The binder covers a largely helical patch on its target, a helix-turn-helix domain-containing protein. Two glutamates lie there beside a nonpolar surface of methionine, leucine and alanine, and the patch extends to the target's C-terminal isoleucine. The binder is a nanobody of 123 residues. All structures and binding effects described here come from computation, not measurement.

Target sequence: MIPIEEKRVAYRHPQLRELQARQESGFFLHPQVQLAWVEMAAELGTQALVVGILLQFRFLLSQKESVTLPKNFLARFGISRGAKQRALKNLENAGLVRVSRVTGHSSRIAPLKI

Starting nanobody: QVQLQESGGGLVQAGGSLRLSCAASGQTSDVRSTGWFRQAPGKEREFVALILRVKGYTYYADSVQGRFTISRDNAETTVYLQMNSLKPEDTAVYYCAASRRFIATRPEDIAYWGQGTQVTVSS

The predicted pose of the binder on its target:
Amino acid sequence: MIPIEEKRVAYRHPQLRELQARQESGFFLHPQVQLAWVEMAAELGTQALVVGILLQFRFLLSQKESVTLPKNFLARFGISRGAKQRALKNLENAGLVRVSRVTGHSSRIAPLKI
Amino acid sequence: QVQLQESGGGLVQAGGSLRLSCAASGQTSDVRSTGWFRQAPGKEREFVALILRVKGYTYYADSVQGRFTISRDNAETTVYLQMNSLKPEDTAVYYCAASRRFIATRPEDIAYWGQGTQVTVSS
């Protein structure tokens, strides 16, 4: 009764959704991260590149005007507190990020449009 | 320090073309972008074009997009501004500018300025 093509398409849709759900629970880079921004960050060194990519991930996921980069999150990627500070300074000096510093609060960071 | 030397300015009729050159010398390792600003009498310096060291990405002010082309030589010591379809409103002193920032479209982003070259477009 049901065409075999329709049956196969319907069956694939539920299975595909389950596979996509598993893939989305494993985090992905947002498709709106500009490769040019990544190329600029990479010129500043590997630690600046890693911090920059993690910033872009949190920024685009949050939909906020700025985000924090918790040290526990960065530590998962081998970024020490010192490396974080050097990377952010390099990114800021080169014009790729804005850093807002308020005494007694975590720094808030946003990538700058290019 | 970085020294920037402009050349190629002059007088041209509307619709004409000019090519500006900017030769950079000195300690340029920190320069991430080079470009051009211009200043008409009584106005602030305004962004015209820039070229990034990384991959040669280029950026243009809306007012010159499609008419001006920024480029550099293979040695990356000289930056050019090809100005086509010139209009009287393009009349200004043109400054070569170098920055430690990748995107440097404001005068305060500029680390080094040239002395300027006059471009005059007659109607």
């Amino acid at each position: 009764m049901i065409p075999i093509e329709e049956k196969r398409v319907a069956y694939r849709h539920p299975q595909l959704r389950e596979l996509q759900a598993r893939q989305e629970s494993g985090f992905f880079l947002h498709p709106q991260v500009q490769l040019a921004w990544v190329e600029m960050a990479a010129e500043l060194g590997t630690q600046a590149l890693v911090v920059g990519i993690l910033l872009q991930f949190r920024f685009l996921l949050s939909q906020k005007e700025s985000v924090t980069l918790p040290k526990n999150f960065l530590a998962r990627f081998g970024i020490s507190r010192g490396a974080k500070q050097r990377a952010l300074k390099n990114l800021e000096n080169a014009g790729l990020v804005r850093v807002s510093r308020v005494t007694g609060h975590s720094s808030r960071i946003a990538p700058l449009k290019i | 320090q970085v020294q920037l030397q402009e050349s190629g300015g002059g007088l041209v009729q509307a619709g004409g073309s000019l090519r500006l050159s900017c030769a950079a010398s000195g300690q340029t390792s920190d320069v991430r972008s080079t470009g051009w600003f211009r200043q008409a009498p009584g106005k602030e310096r305004e962004f015209v074009a820039l070229i990034l060291r990384v991959k040669g990405y280029t950026y243009y002010a809306d007012s010159v997009q499609g008419r001006f082309t920024i480029s550099r030589d293979n040695a990356e010591t000289t930056v050019y501004l090809q100005m086509n379809s010139l209009k009287p409103e393009d009349t200004a002193v043109y400054y070569c500018a170098a920055s430690r920032r990748f995107i440097a479209t404001r005068p305060e982003d500029i680390a080094y300025w040239g002395q300027g070259t006059q471009v005059t477009v007659s109607s």

Residues are numbered sequentially along each chain, not by an antibody scheme. In the binder's CDR2 loop, Leu52 rests on target Met40, Arg53 forms a salt bridge with target Glu43, and Val54, Lys55 and Tyr57 gather around target Glu39. In CDR3, Arg101 lies against target Ala94 and Gly95, Phe102 sits on the nonpolar surface, and Ile103 meets target Ile114. From CDR1, Arg32 reaches target Leu44 and Ala94.

Every substitution is in the binder. Each trial is made on, and compared with, the working design, meaning the best design so far.

Which direction does binding move with p.Ile103Leu? Downward, in the prediction. Ile103 in CDR3 leans on target Ile114, while the leucine variant cannot be placed reliably on the target. The two side chains have the same size but branch at different carbons, which suggests that shape matters here as well as greasiness.

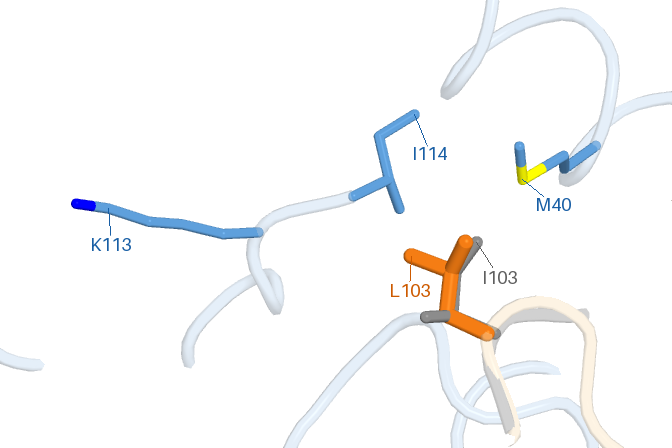
The p.Ile103Leu variant is laid onto the earlier pose, with the old side chain gray, the new one orange, and target Met40, Lys113 and Ile114 blue. Dashes in these pictures mark polar contacts in a single prediction; the text counts only contacts that most of the models share.

After p.Tyr57Gln, does the binder attach better than before? No, it is predicted to attach less well. Tyr57 in CDR2 lies against target Ala36 and Glu39 and hydrogen-bonds to that glutamate. No dependable pose emerges with glutamine. Its amide can also donate a hydrogen bond, but it may lack the reach and flat packing face of the tyrosine.

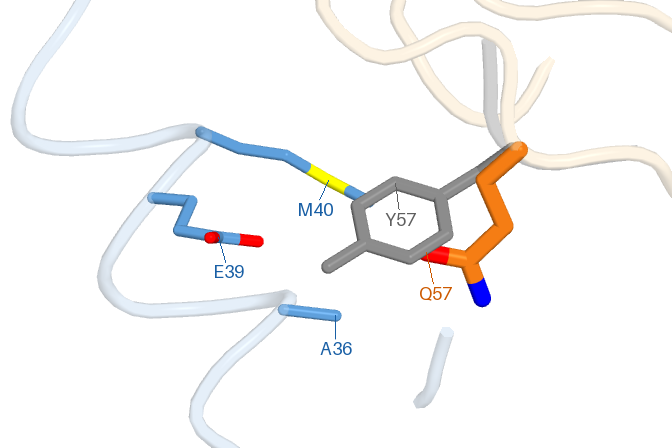
The p.Tyr57Gln variant is overlaid on the earlier pose beside target Ala36, Glu39 and Met40.

Consider p.Tyr57Lys with p.Phe102Leu. Does the pair raise, lower or preserve binding? It lowers predicted binding greatly. Phe102 in CDR3 nestles among target Met40, Glu43, Leu44, Ala94 and Leu96, and its backbone hydrogen-bonds to that of Ala94. The variant removes this ring along with the one facing target Glu39, and its placement is uncertain. Either loss could be responsible.

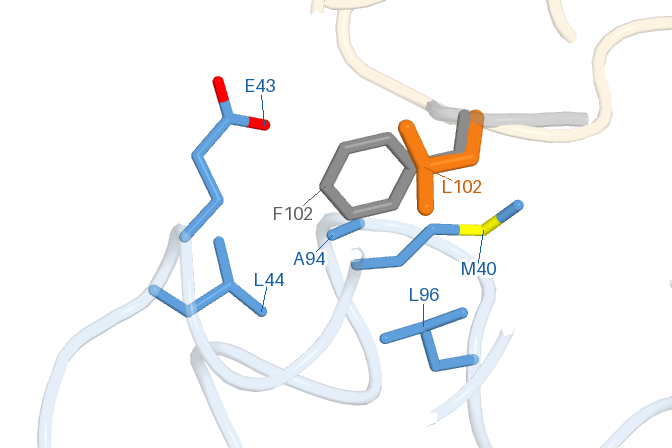
The p.Phe102Leu substitution is shown on the earlier pose with target Met40, Glu43, Leu44, Ala94 and Leu96.

Is binding better after p.Tyr59Leu, or not? It is not: the prediction is worse. Tyr59 in CDR2 only grazes target Met40 and Ile114, yet with leucine the binder finds no convincing position. Such light contacts do not readily explain the decline.

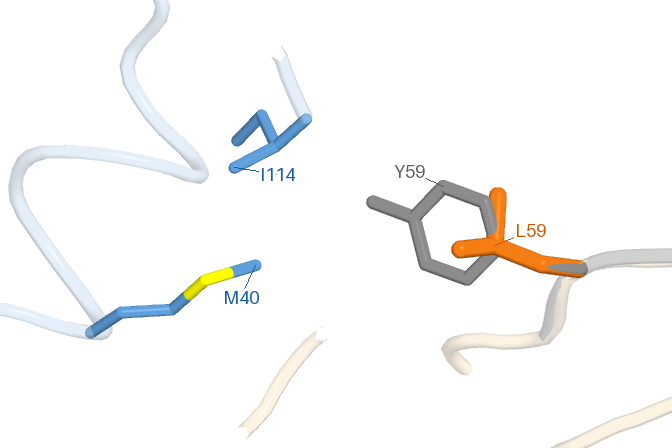
The p.Tyr59Leu variant is overlaid on the earlier pose near target Met40 and Ile114.

What does p.Arg100His do to complex formation? Complex formation is predicted to be disfavoured. Arg100 in CDR3 just brushes target Asn93 and Ala94, and the histidine variant has no reliable pose. A long, flexible, positive side chain gives way to a shorter, mostly neutral ring, but the contacts do not show which difference matters.

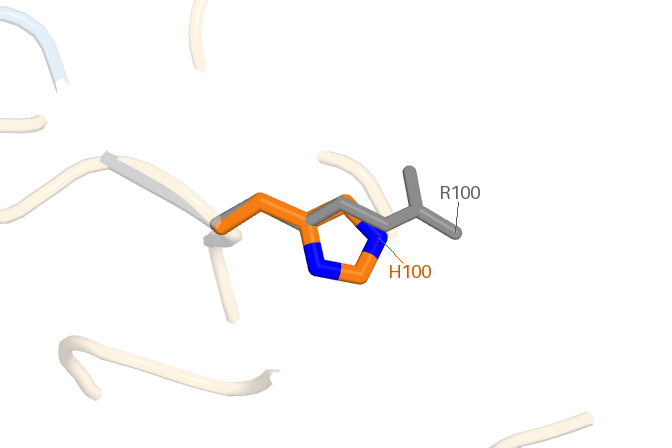
The p.Arg100His variant is laid onto the earlier pose, with no target residue close enough to draw.

Do p.Lys55Asn and p.Phe102Leu together leave binding unchanged? No, predicted binding goes down steeply. Before the change, Lys55 in CDR2 lies along target Glu39 and Phe102 spans the surface from target Met40 to Leu96. Afterwards the fit is unresolved. Asparagine gives up a positive charge beside an acid, and leucine offers less surface than phenylalanine, so both may contribute.

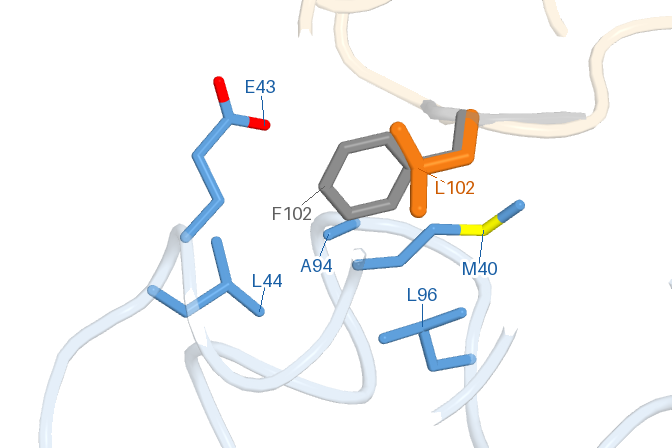
The p.Phe102Leu substitution appears on the earlier pose among target Met40, Glu43, Leu44, Ala94 and Leu96.

Which direction does binding move with p.Arg100Tyr? Far downward, as computed. The arginine's faint touch on target Asn93 and Ala94 is too little to account for this, and the variant gives no trustworthy pose. Since histidine also sets the design back, the position may need charge or flexibility, perhaps to support the shape of CDR3.

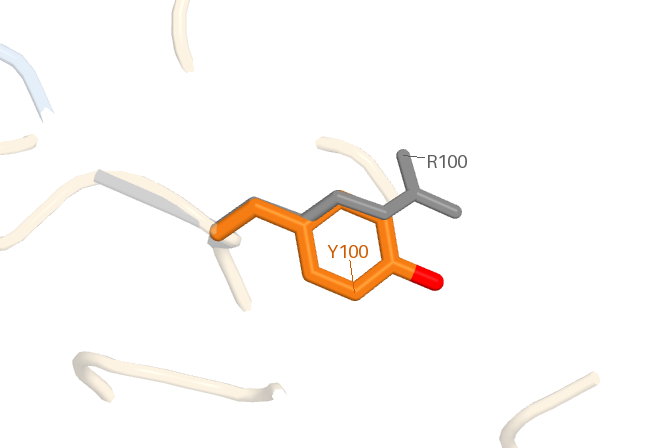
The p.Arg100Tyr variant is laid onto the earlier pose, with no target residue near enough to show.

Can you say whether the binder attaches better after p.Ile103Val and p.Asp109Glu? Yes, it is predicted to attach better, and both CDR3 substitutions enter the working design. Valine keeps the contact with target Ile114 and, though one carbon smaller, shares isoleucine's branch at the beta carbon. Binder position 109 stays acidic and has no lasting target contact in either form. The gain cannot be assigned to either substitution alone.

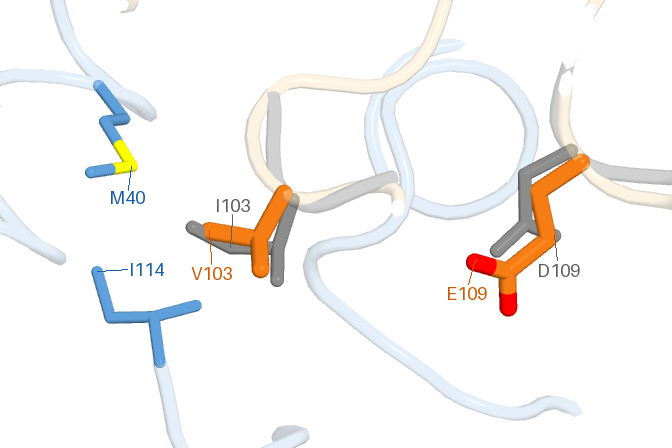
The p.Ile103Val and p.Asp109Glu substitutions are shown with target Met40 and Ile114.

Consider p.Val54Phe. Does it raise, lower or preserve binding? It raises predicted binding and is carried forward. Val54 in CDR2 touches target Glu39 and Glu43, and phenylalanine keeps both while also reaching Met40. Binder Tyr57 gains contact with that methionine too, while Lys55 stops packing against target Glu39. The larger ring probably helps by covering more of this helix face, including the nonpolar stems of the glutamates.

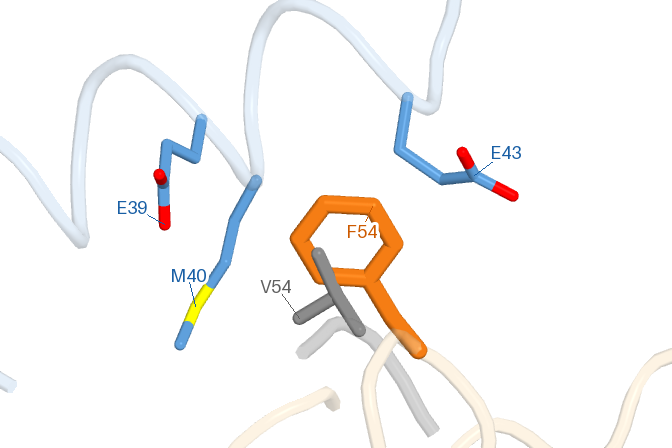
The p.Val54Phe substitution is shown against target Glu39, Met40 and Glu43.

Is binding better after p.Val103Tyr, or not? No, it is modelled as worse. Tyrosine still meets target Ile114, but the contacts of CDR2 shift: binder Phe54 loses its packing against target Glu39 and Met40, and Lys55 takes up both. A bulky residue in CDR3 may thus disturb the neighbouring loop. Taken with the leucine result, this suggests that position 103 prefers a compact, beta-branched side chain.

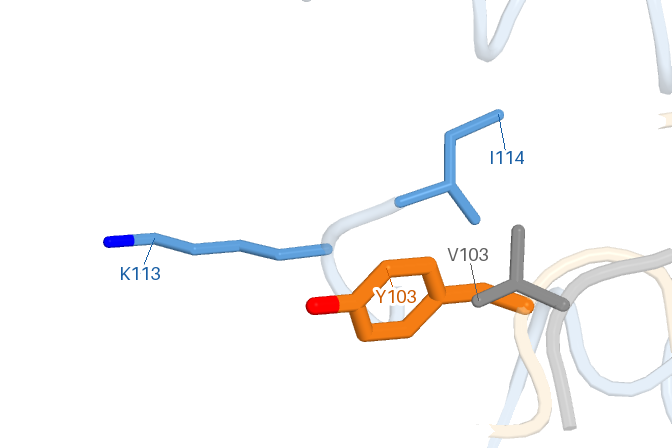
The p.Val103Tyr substitution is shown beside target Lys113 and Ile114.

How do p.Arg100His and p.Phe102Gly together affect complex formation? It is predicted to be strongly disfavoured. Glycine strips away the whole side chain that lies between target Met40, Leu44 and Leu96, and it may also loosen the backbone that bonds to target Ala94. No clear pose remains. The histidine is already unfavourable by itself, so the loss cannot all be charged to glycine.

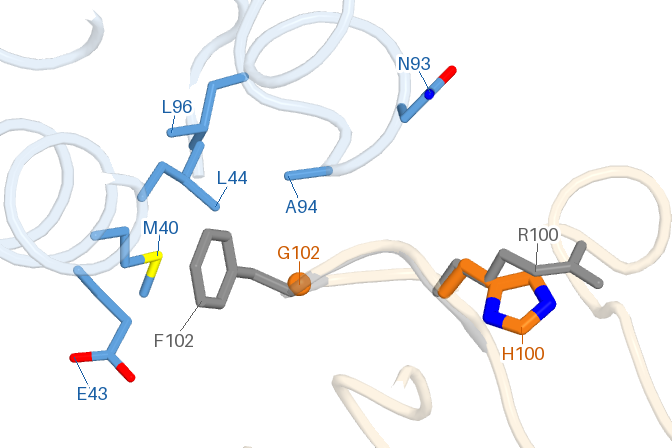
The p.Phe102Gly and p.Arg100His substitutions are overlaid on the earlier pose with target Met40, Glu43, Leu44, Asn93, Ala94 and Leu96.

Do p.Leu52Trp and p.Tyr57Phe leave binding unchanged? No, computed binding falls a long way. Both original CDR2 residues touch target Met40, and Tyr57 also hydrogen-bonds to target Glu39. Tryptophan may crowd the methionine, and phenylalanine has no hydroxyl to offer the glutamate. The variant cannot be positioned with confidence, and the two effects cannot be separated.

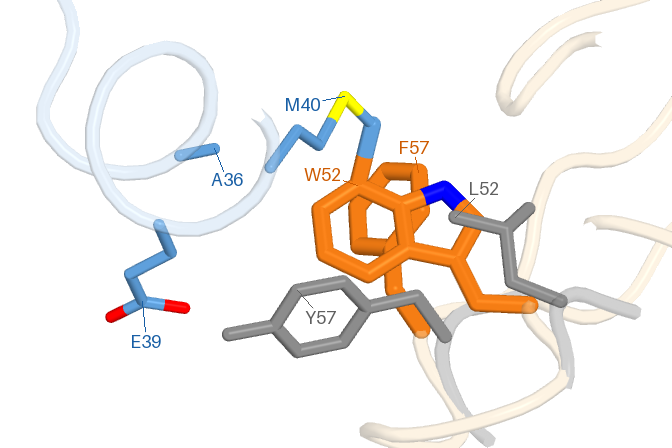
The p.Leu52Trp and p.Tyr57Phe substitutions are shown with target Ala36, Glu39 and Met40.

Which direction does binding move with p.Gly56Asp? Upward, by prediction, so the aspartate joins the working design. Neither residue at this CDR2 position holds a steady contact with the target. Its neighbours Lys55 and Tyr57, however, regain their packing against target Glu39, while Tyr57 leaves target Met40. The benefit therefore seems indirect: replacing a flexible glycine may settle the loop in a shape that suits the glutamate.

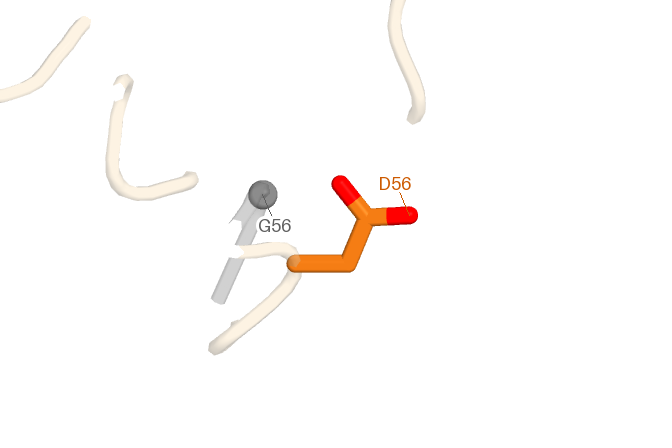
The p.Gly56Asp substitution is shown with no target residue close enough to draw.

With p.Lys55Arg and p.Phe102Leu, does the binder attach better than before? No, it is expected to attach far less well. Lys55 now both packs against target Glu39 and forms a salt bridge with it, while Phe102 holds its place on the nonpolar surface. Arginine preserves the charge, yet the variant has no reliable pose. Suspicion falls on Leu102, which recurs in pairs that fare badly, although it is not tested alone.

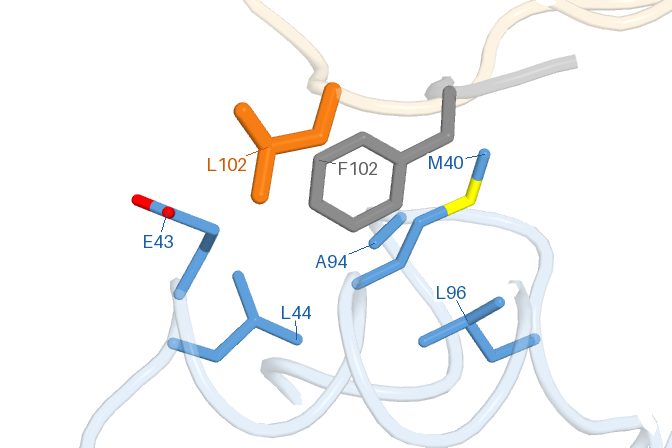
The p.Phe102Leu substitution is shown among target Met40, Glu43, Leu44, Ala94 and Leu96.

Consider p.Phe102Met. Does it raise, lower or preserve binding? It lowers predicted binding sharply. Here the ring that touches target Met40, Glu43, Leu44, Ala94 and Leu96 is replaced with no accompanying substitution, and that is enough to leave the binder's placement in doubt. Methionine is nonpolar and fairly large, but also flexible, so the site appears to call for a rigid, flat side chain.

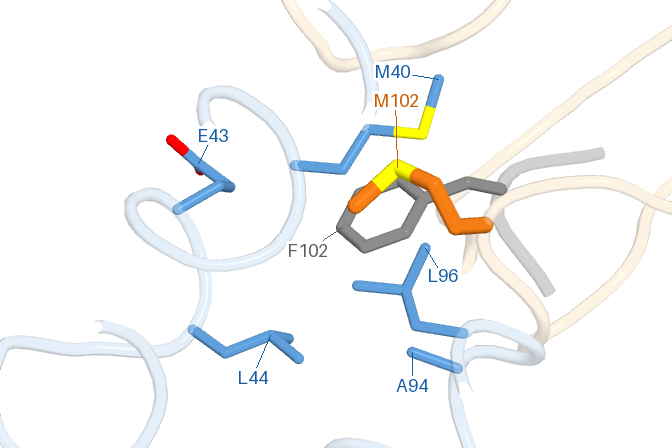
The p.Phe102Met variant is laid onto the earlier pose with target Met40, Glu43, Leu44, Ala94 and Leu96.

What happens to complex formation with p.Tyr59Arg and p.Phe102Tyr? It is predicted to be heavily disfavoured. In the working design, Tyr59 rests on target Ile114 and Phe102 keeps its usual neighbours, but the variant's contacts cannot be established. Arginine brings a charge toward the isoleucine, and tyrosine brings a hydroxyl into largely nonpolar surroundings. Either group could be costly to remove from water.

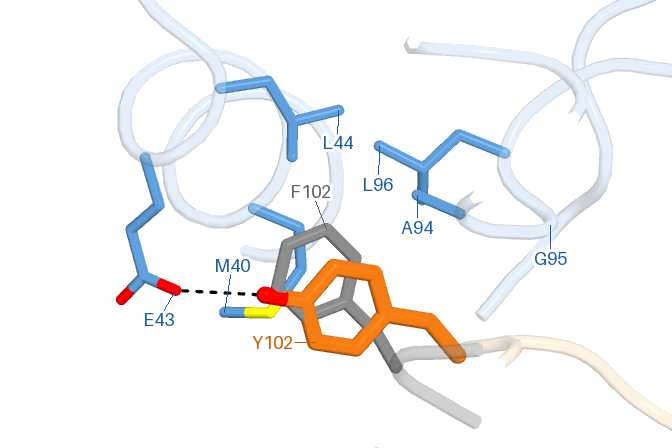
The p.Phe102Tyr substitution is shown with target Met40, Glu43, Leu44, Ala94, Gly95 and Leu96.

Does p.Ser29Asp leave binding unchanged? Yes, predicted binding is about the same, and the working design keeps its serine. This CDR1 position makes no persistent contact with the target before or after the substitution, which probably explains why an added negative charge matters so little.

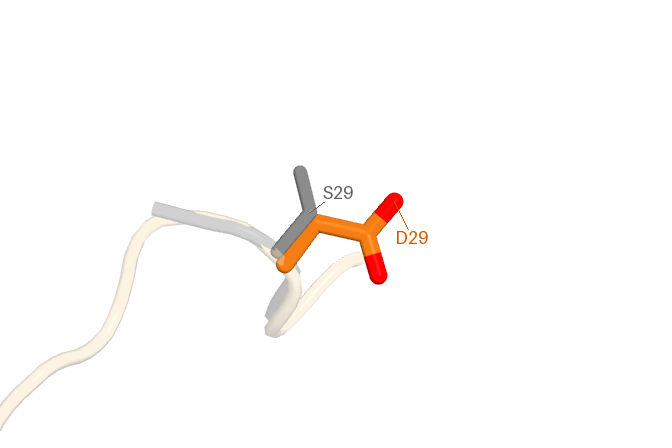
The p.Ser29Asp substitution appears with no target residue near enough to show.

Does p.Tyr59Phe leave binding where it is? No, modelled binding goes down. The ring keeps its contact with target Ile114 and even adds one with target Met40, so touching more residues does not guarantee a gain. Only the hydroxyl is removed. Leucine lacks it too, which points to a role for that group, although the contacts reveal no partner for it.

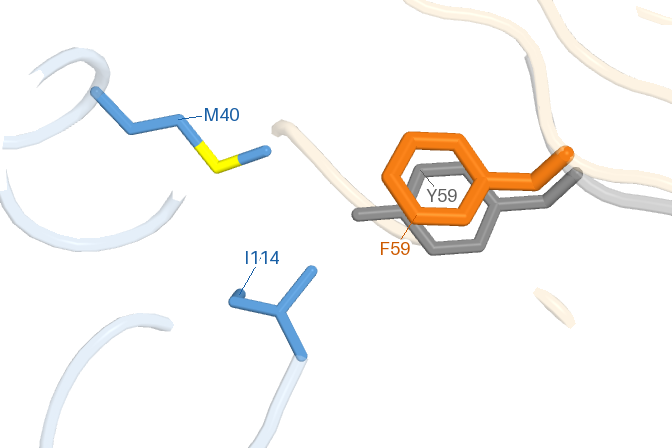
The p.Tyr59Phe substitution is shown beside target Met40 and Ile114.

Which direction does binding move with p.Arg100Tyr in the present working design? Far downward again, according to the prediction. Tyrosine skims target Asn93 and Ala94 just as arginine does, but over in CDR2, Lys55 and Tyr57 both lose their packing against target Glu39. Position 100 may therefore influence how the whole binder sits, despite its slight direct contact.

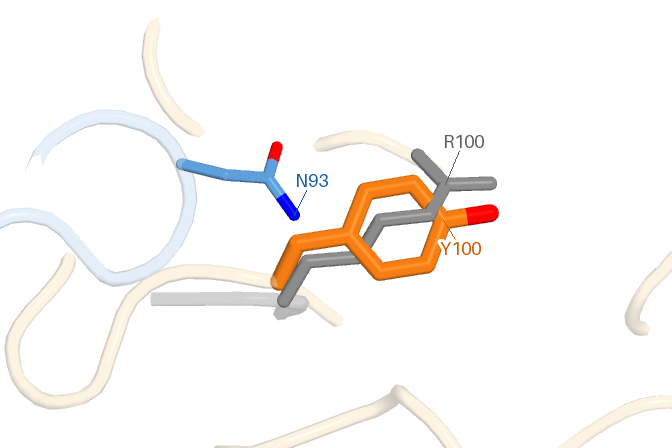
The p.Arg100Tyr substitution is shown near target Asn93.

The best design overall carries p.Val54Phe, p.Gly56Asp, p.Ile103Val and p.Asp109Glu. It is predicted to bind far better than the starting nanobody, with moderate confidence in the modelled interface.

Final nanobody: QVQLQESGGGLVQAGGSLRLSCAASGQTSDVRSTGWFRQAPGKEREFVALILRFKDYTYYADSVQGRFTISRDNAETTVYLQMNSLKPEDTAVYYCAASRRFVATRPEEIAYWGQGTQVTVSS

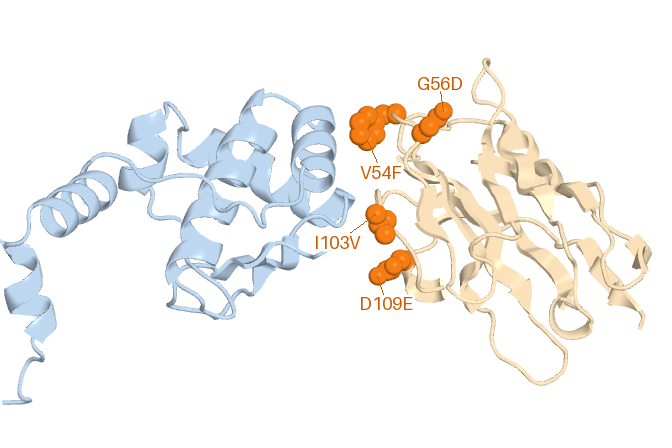
The whole final complex shows the target in pale blue and the binder in pale orange, with side chains that differ from the start as orange spheres.

For this target, the predictions favour a binder with phenylalanine at position 102, its ring among target Met40, Glu43, Leu44, Ala94 and Leu96 and its backbone bonded to Ala94. Beside it, binder Arg101 covers target Ala94 and Gly95. Target Ile114 is best met by tyrosine at binder position 59 and a compact, beta-branched residue at 103, where valine is favoured in combination with Glu109.

Along the target's acidic helix, the favoured binder has an aromatic ring at 54 across target Glu39, Met40 and Glu43, with Leu52 against the methionine. It gives target Glu39 a salt bridge from Lys55 and a hydrogen bond from Tyr57. Aspartate at binder position 56 and arginine at 100 are also preferred, though they make little or no direct contact.

The predictions argue against replacing binder Phe102, even with nonpolar methionine, and against trading Tyr57 for glutamine, removing the hydroxyl at 59, putting histidine or tyrosine at 100, or placing leucine or a bulky ring at 103.